# A minibinder on the surface of an RlpA-like barrel

The binder covers a patch of strand and loop where exposed backbone runs among acidic and aromatic side chains. This surface belongs to the RlpA-like protein double-psi beta-barrel domain-containing protein of Steinernema hermaphroditum.

The target sequence is: MLRFFLLFSFLLSSTYGGEVTFGKPIKGHFTWFSEIGRGACGSKINANEEKFVAAPGYYWKSGNFSHDPICHHVCVEIRYKGHTLSVPVKDQCATCHKNHFDLSIPAFKSLEPVLDFVDAKNAVFIFKRCYLKDD

The starting minibinder, 83 residues long, is: MKLFKEVEGGKLIGRERISVWVDGKFYQIPIRIYRKNDKIINTVQVADPDYKRPEELARLILELLERNASQEEIAERVEEFLQ

The two are predicted to dock like this:
């Protein structure tokens, strides 16, 4: 059984740079972070005070950074332990795998109030358009 | 001692990163913060092949963190290094 898993991984190794697919659930996990400087979408953001998400680099088209469509009116709806939160994409997590989303501290706390849980598992992520007034 | 690995026996208590723009290129340098024996230990991952002189950059970042440099100073110094 484990050997078949490795074979499937090898056969899929040629895929990279996934598109943002709206409405499709992604099973995964989330962490929290703080940030020094200016995020991948070009704005100065405060991960200690603002609610937003750093999405995996997998979803960026190569070299686009702040011009990538993922930086424009894209939100992630996060479902975790019966809670739901929707936050805008404002940064990239270059070290995150495609099912690992990195949340600002207030966003993380809205879903999991104990920061000692650095890594919150068994969440679902859904890309959606942001509502301008509410996001 | 190790710039790019987990702190053995330490508890991960923080995830930070430096995100800077130099000449239109985006750099992201992850920092992991551990507690071990009531001490705070900062680690930094500067292993991306796009980073020139990664050991010098890592040392700069760790020195700035140890003396509690402001976020503005850290970003400016890293930007300057990468130019």
């Amino acid at each position: 059984m484990l050997r078949f898993f490795l074979l499937f991984s090898f056969l899929l190794s040629s895929t990279y740079g996934g598109e943002v697919t709206f409405g499709k659930p992604i099973k995964g996990h989330f962490t929290w972070f703080s940030e020094i400087g200016r995020g991948a979408c070009g704005s100065k953001i405060n991960a200690n005070e603002e609610k937003f998400v750093a999405a995996p680099g997998y979803y960026w088209k190569s070299g686009n950074f702040s011009h990538d469509p993922i930086c424009h009116h894209v939100c992630v709806e996060i479902r975790y332990k019966g809670h739901t939160l929707s936050v805008p994409v404002k940064d990239q997590c270059a070290t995150c795998h495609k099912n690992h989303f990195d949340l600002s501290i207030p966003a993380f706390k809205s879903l999991e109030p104990v920061l000692d849980f650095v890594d919150a598992k068994n969440a679902v992520f859904i890309f959606k358009r942001c509502y301008l007034k509410d996001d | 001692m190790k710039l790019f690995k987990e702190v053995e026996g330490g508890k991960l208590i923080g995830r930070e990163r430096i995100s800077v723009w130099v000449d239109g290129k985006f750099y992201q340098i992850p920092i992991r913060i551990y507690r071990k024996n009531d001490k705070i230990i900062n680690t930094v991952q500067v292993a991306d092949p796009d980073y020139k002189r990664p050991e010098e950059l890592a040392r700069l970042i760790l020195e700035l963190l140890e003396r509690n440099a402001s976020q503005e100073e850290i970003a400016e110094r890293v930007e300057e290094f990468l130019q």

All structures and binding effects here are computed, not measured. Each candidate makes replacements in the reference, meaning the best binder so far.

## The first strand and its neighbours

Is Trp21Arg + Gln28Lys an upgrade over the starting reference?

No, it is predicted to be a large downgrade. In the reference, binder Trp21 lies against target Arg38, Ala40, Phe65 and Ser66, while binder Gln28 hydrogen-bonds to the backbone of target Gln92 and Ala94. The candidate cannot be placed reliably, so its contacts are unknown.

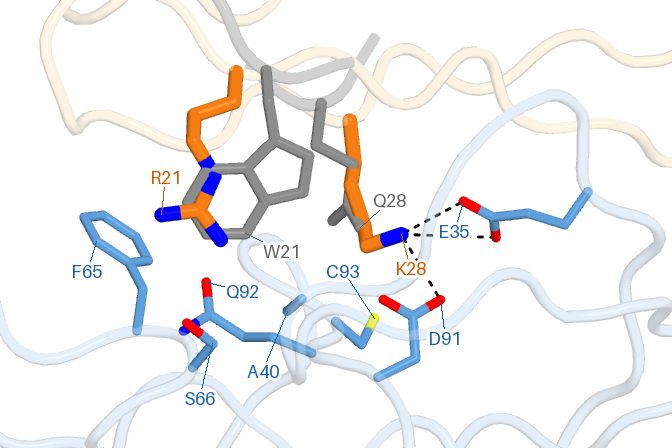
Trp21Arg + Gln28Lys near target Ala40, Phe65 and Gln92, with old side chains gray, new ones orange and target residues blue. The close-ups each come from a single predicted structure, whose polar contacts are dashed; the description keeps to bonds found in a majority of the models.

Does Arg15Ser + Trp21Arg lose or gain affinity relative to the reference?

It loses a great deal of predicted affinity, and no dependable bound arrangement emerges. Binder Arg15 normally forms a salt bridge with target Asp102 and rests against Thr31, Phe33 and Val118. Serine is probably too short to do this, though losing the tryptophan may also matter.

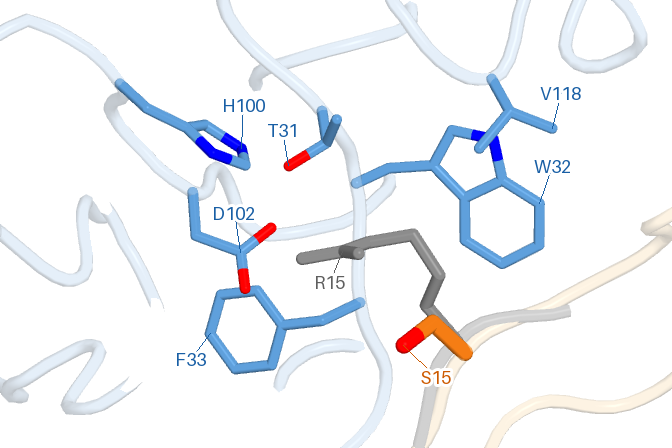
Arg15Ser, laid onto the earlier pose, near target Thr31, Phe33 and Asp102.

Does Leu12Tyr + Arg15Gln cost anything in binding?

Yes, modelled binding falls. Binder Tyr12 makes fuller contact with target Val118. Binder Gln15 keeps its backbone pairing with target Ser34, but loses arginine's packing and offers Asp102 only a neutral hydrogen bond, apparently a poor exchange.

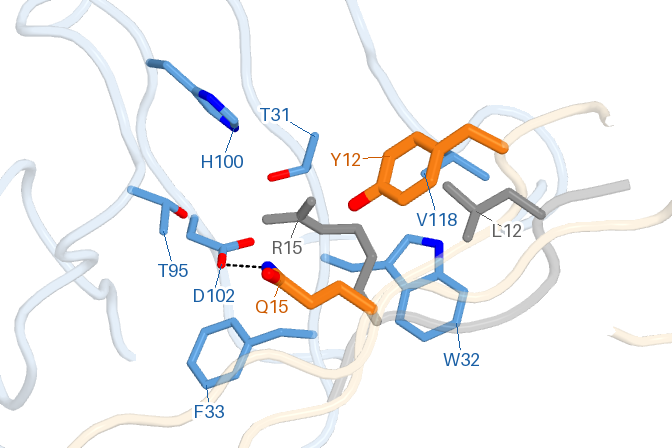
Leu12Tyr + Arg15Gln near target Phe33, Asp102 and Val118.

Does Arg15Met + Ile18Lys bind less or more avidly than the reference?

Less avidly, by prediction. Binder Met15 still touches target Thr31 and Phe33 but cannot form the salt bridge, suggesting that packing alone is insufficient. Binder Lys18 also gives up isoleucine's hydrophobic contact with target Ile36.

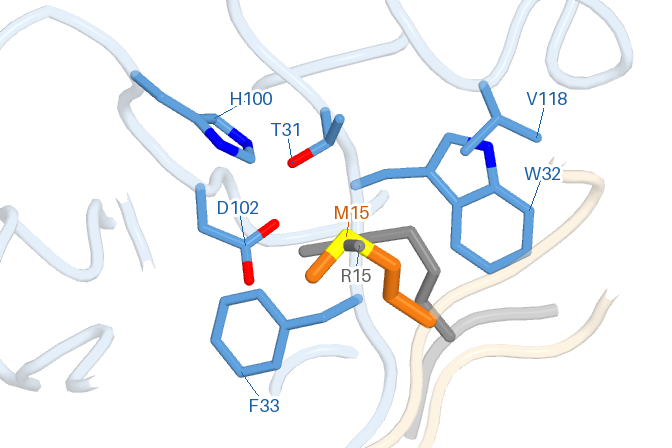
Arg15Met near target Thr31, Phe33 and Asp102.

## Two strands across the acidic patch

Is Phe26Tyr + Asp50Asn an upgrade over the reference?

Yes, it is a predicted upgrade, and both replacements carry forward. Binder Tyr26 covers target Gly39, Ala40 and Phe65 as phenylalanine does, and binder position 50 makes no lasting contact either way. Elsewhere, binder Leu12 settles against target Val118 and binder Arg17 gains a salt bridge to target Glu35. The replaced residues' own contacts do not explain the gain.

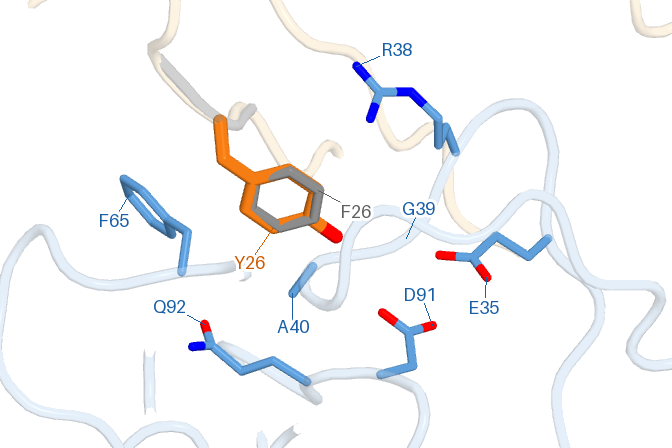
Phe26Tyr near target Gly39, Ala40, Phe65 and Asp91.

Does Leu12Trp + Arg17Asn lose or gain affinity?

It loses predicted affinity heavily. Binder Trp12 maintains contact with target Val118. Binder Asn17, however, makes only backbone hydrogen bonds, whereas arginine bridges to target Glu35, Asp91 and Asp102. Removing a positive charge from this acidic cluster is the likely cause.

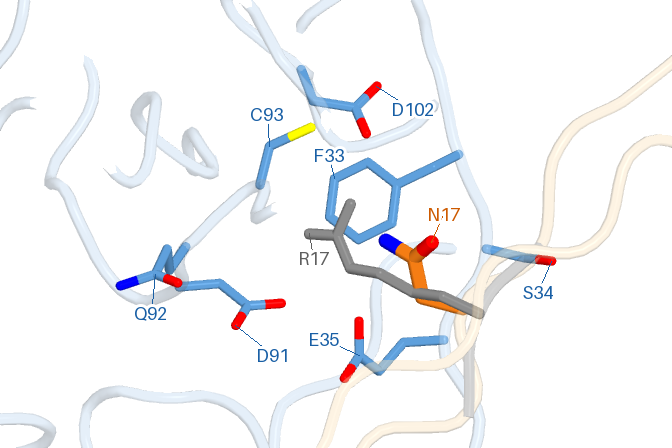
Arg17Asn near target Glu35, Asp91 and Asp102.

Does Pro30Glu + Thr43Val cost anything in binding?

No, it gains computed binding and becomes the reference. Binder Glu30 preserves proline's contact with target Thr95 and adds a hydrogen bond, plausibly suiting that polar residue. Binder Val43 has no steady target contact, but may contribute indirectly. Binder Lys25 and Gln45 now touch target Phe65 and Thr95 respectively, while binder Arg17 meets target Cys93 and loses the Glu35 salt bridge.

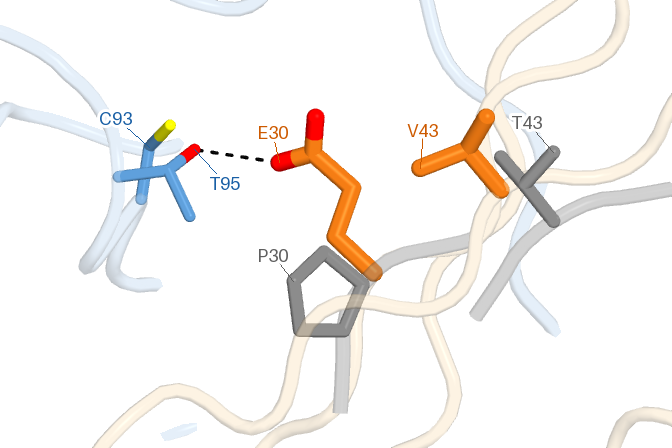
Pro30Glu + Thr43Val with target Cys93 and Thr95.

Does Ser19Gln + Glu72Arg bind less or more avidly?

Far less avidly in the model. Binder Ser19 hydrogen-bonds to target Glu35, whereas the longer glutamine bonds to target Asp91, and the binder shifts. Binder position 72 loses a marginal touch on target Ile36. The movement suggests that glutamine fits poorly here.

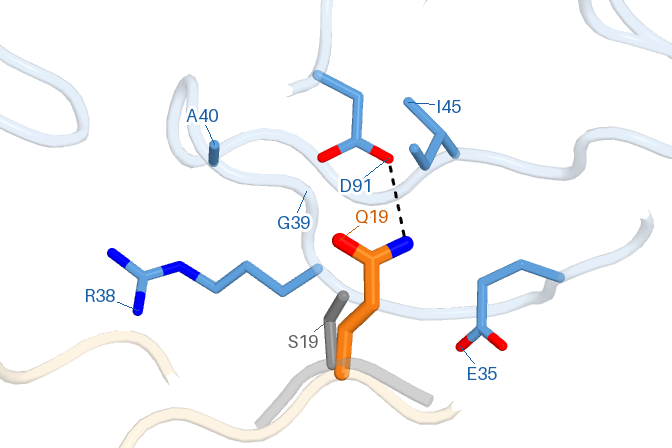
Ser19Gln near target Glu35, Arg38 and Asp91.

Is Leu12Val + Arg17His an upgrade?

No, a steep downgrade is predicted. Binder Val12 still meets target Val118. Binder His17 stays against target Phe33 and hydrogen-bonds to Asp102, but both of arginine's salt bridges disappear. As with asparagine, a shorter, largely neutral side chain seems inadequate among these acids.

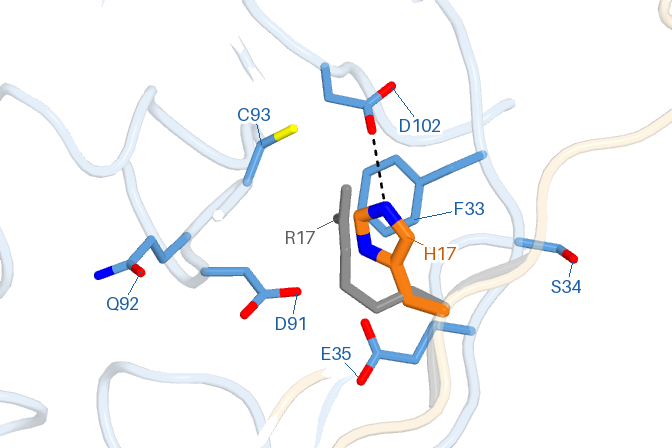
Arg17His near target Phe33, Asp91 and Asp102.

## Around target Phe65

Does Trp21Arg + Tyr34Trp lose or gain affinity?

It loses much of its expected affinity. Binder Arg21 hydrogen-bonds to the backbone of target Ala40, but lacks tryptophan's broad packing and its bonds to the Arg38 and Gly39 backbone. Binder position 34 has no stable target contact, so the missing indole ring is the likelier explanation.

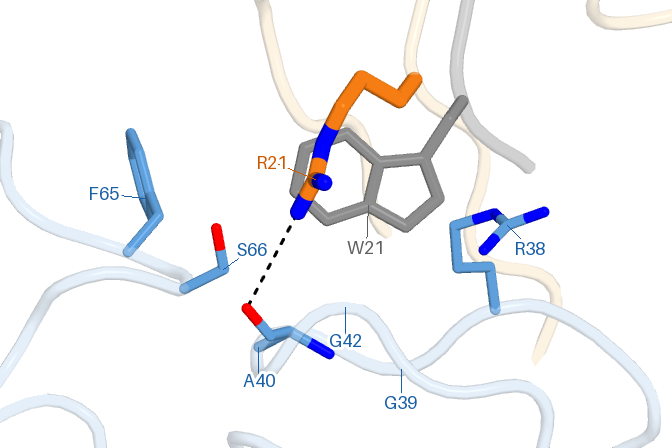
Trp21Arg near target Arg38, Ala40 and Phe65.

Does Arg15Gln + Tyr26Glu cost anything in binding?

Yes, predicted binding drops sharply, leaving no trustworthy placement. The replacements remove binder Arg15's charge beside target Asp102 and the ring covering target Phe65. Binder Glu26 might also be repelled by target Asp91, to which tyrosine hydrogen-bonds in the current reference.

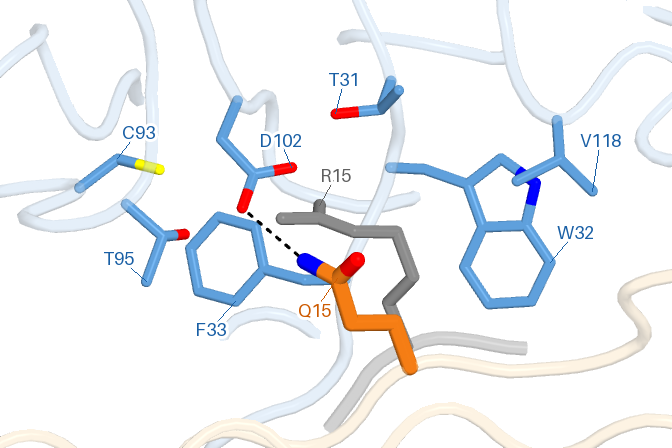
Arg15Gln near target Thr31, Phe33 and Asp102.

Does Met1Asn + Trp21Val bind less or more avidly?

Much less avidly, the model suggests. Binder Val21 reaches only target Phe65, and the binder moves. Valine is hydrophobic, but has neither tryptophan's breadth nor its side-chain hydrogen-bond donor, which probably explains the loss. Binder position 1 makes no lasting contact before or after.

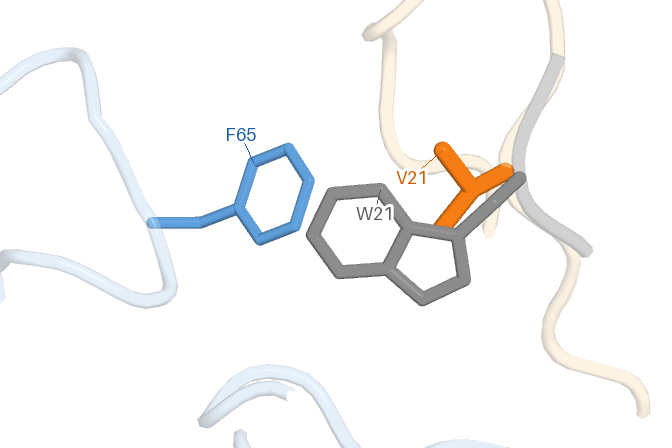
Trp21Val beside target Phe65, with the old binder laid onto the new pose.

Is Lys25Phe + Gln28Ala an upgrade?

No, it is a large computed downgrade, and its bound position is uncertain. Binder Ala28 cannot reproduce glutamine's hydrogen bonds to the backbone of target Gln92 and Ala94. Binder Lys25, which leans on target Phe65, changes too, so the blame cannot be divided.

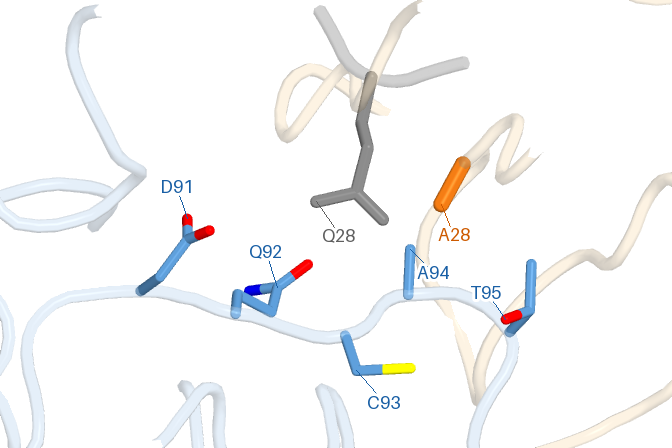
Gln28Ala, laid onto the earlier pose, near target Gln92 and Ala94.

Does Trp21Phe + Glu30Asp lose or gain affinity?

It loses predicted affinity. Binder Phe21 touches only target Arg38 and makes none of tryptophan's hydrogen bonds, while binder Asp30 scarcely reaches target Thr95. Both replacements preserve chemical class, yet both appear too small.

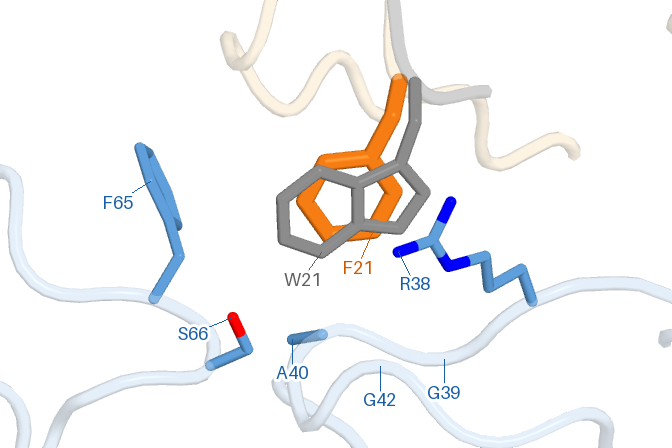
Trp21Phe near target Arg38, Gly39 and Phe65.

## The strand pairing and its flanks

Does Met1Ile + Ser19Arg cost anything in binding?

Yes, the predicted cost is large. Binder Arg19 gains salt bridges to target Glu35 and Asp91, but binder Arg15 loses its contacts with target Trp32, Phe33 and Ser34. Binder Ile1 has no steady contact. The new charge pairs seem to come at the expense of the strand's fit.

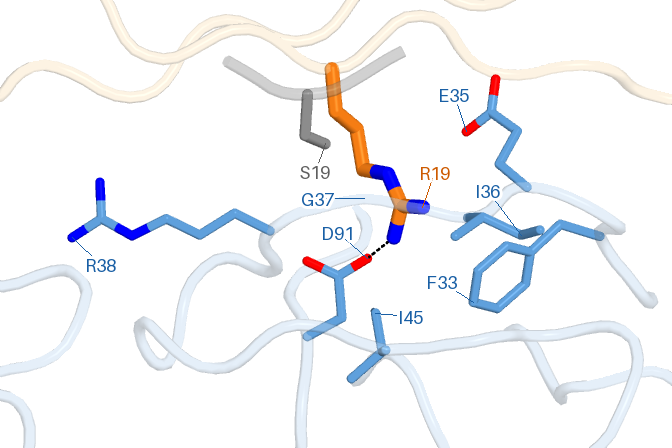
Ser19Arg near target Phe33, Glu35 and Asp91.

Does Gly14Gln + Ala47Phe bind less or more avidly?

Far less avidly, by prediction. Both original residues only graze the target. Binder Gln14 now hydrogen-bonds to target Ser34, and binder Phe47 lies on target Ala94 and Thr95. However, the binder shifts, perhaps from the added bulk: its Arg15 loses packing against target Thr31 and Val118, and its Glu30 approaches the similarly charged target Asp102.

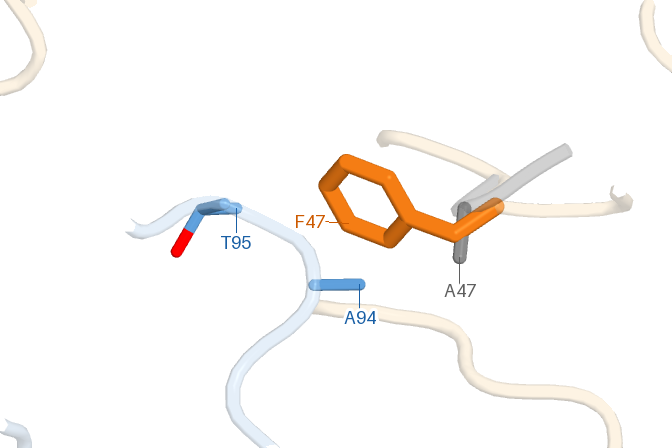
Ala47Phe near target Ala94 and Thr95.

Is Lys11Asn + Ser19Asn an upgrade?

No, it is a modelled downgrade. Binder Asn19 hydrogen-bonds to both target Glu35 and Asp91, but binder Trp21 and Tyr26 lose contacts with target Gly39. Binder position 11 also loses a faint touch on target Asp116. Again, enlarging the serine appears to unsettle other contacts.

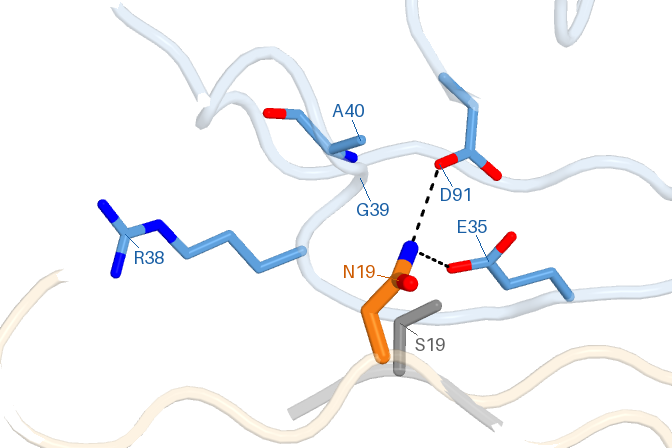
Ser19Asn near target Glu35, Gly39 and Asp91.

Does Ile29Phe + Ala75Arg lose or gain affinity?

It gains predicted affinity, and both replacements are kept. Binder Arg75 reaches from the second helix to hydrogen-bond with the backbone of target Ile36, where alanine has no steady contact. Binder Gln71 now bonds there too. These bonds plausibly help, although binder Phe29, without lasting target contact, could contribute through the fold.

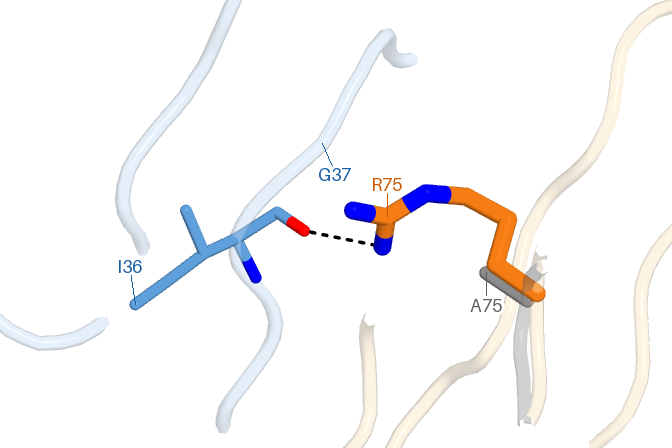
Ala75Arg near target Ile36 and Gly37, with the old binder laid onto the new pose.

## The whole interface

The best design carries Phe26Tyr + Ile29Phe + Pro30Glu + Thr43Val + Asp50Asn + Ala75Arg. It is predicted to bind far better than the start, with a confidently modelled interface.

Its sequence is: MKLFKEVEGGKLIGRERISVWVDGKYYQFEIRIYRKNDKIINVVQVADPNYKRPEELARLILELLERNASQEEIRERVEEFLQ

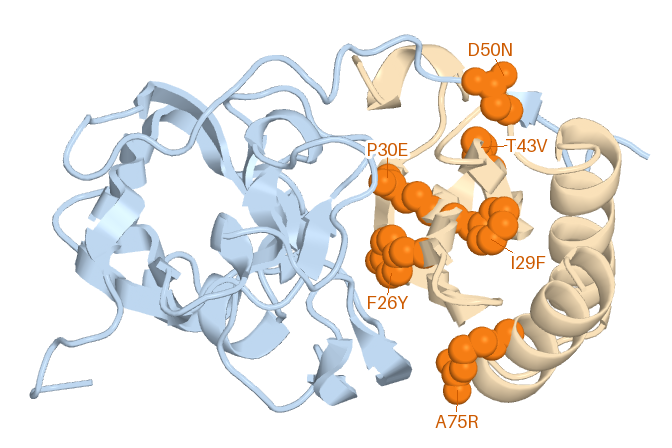
The final complex, with the target pale blue, the binder pale orange and side chains that differ from the start as orange spheres.

What does this target want from a binder?

The predictions favor a binder strand paired with target Ser34 and carrying long, positive side chains: Arg15 for target Asp102, and Arg17 for target Asp91 and Asp102. Further along, they favor a small, polar Ser19 and a broad Trp21 that both packs and donates hydrogen bonds.

On the binder's second strand, they favor aromatic Tyr26 over target Phe65, Gln28 for bonding to exposed backbone, and Glu30 with the length to reach target Thr95. A long donor such as binder Arg75 can engage further backbone at target Ile36. Since replacements come in pairs, these individual preferences remain inferences.

The predictions discourage neutralizing binder Arg15 or Arg17, replacing Trp21 or Gln28, enlarging Ser19, and adding bulk at positions 14 and 47 together. Extra contacts tend not to improve predicted binding when they displace those of Arg15 or Trp21.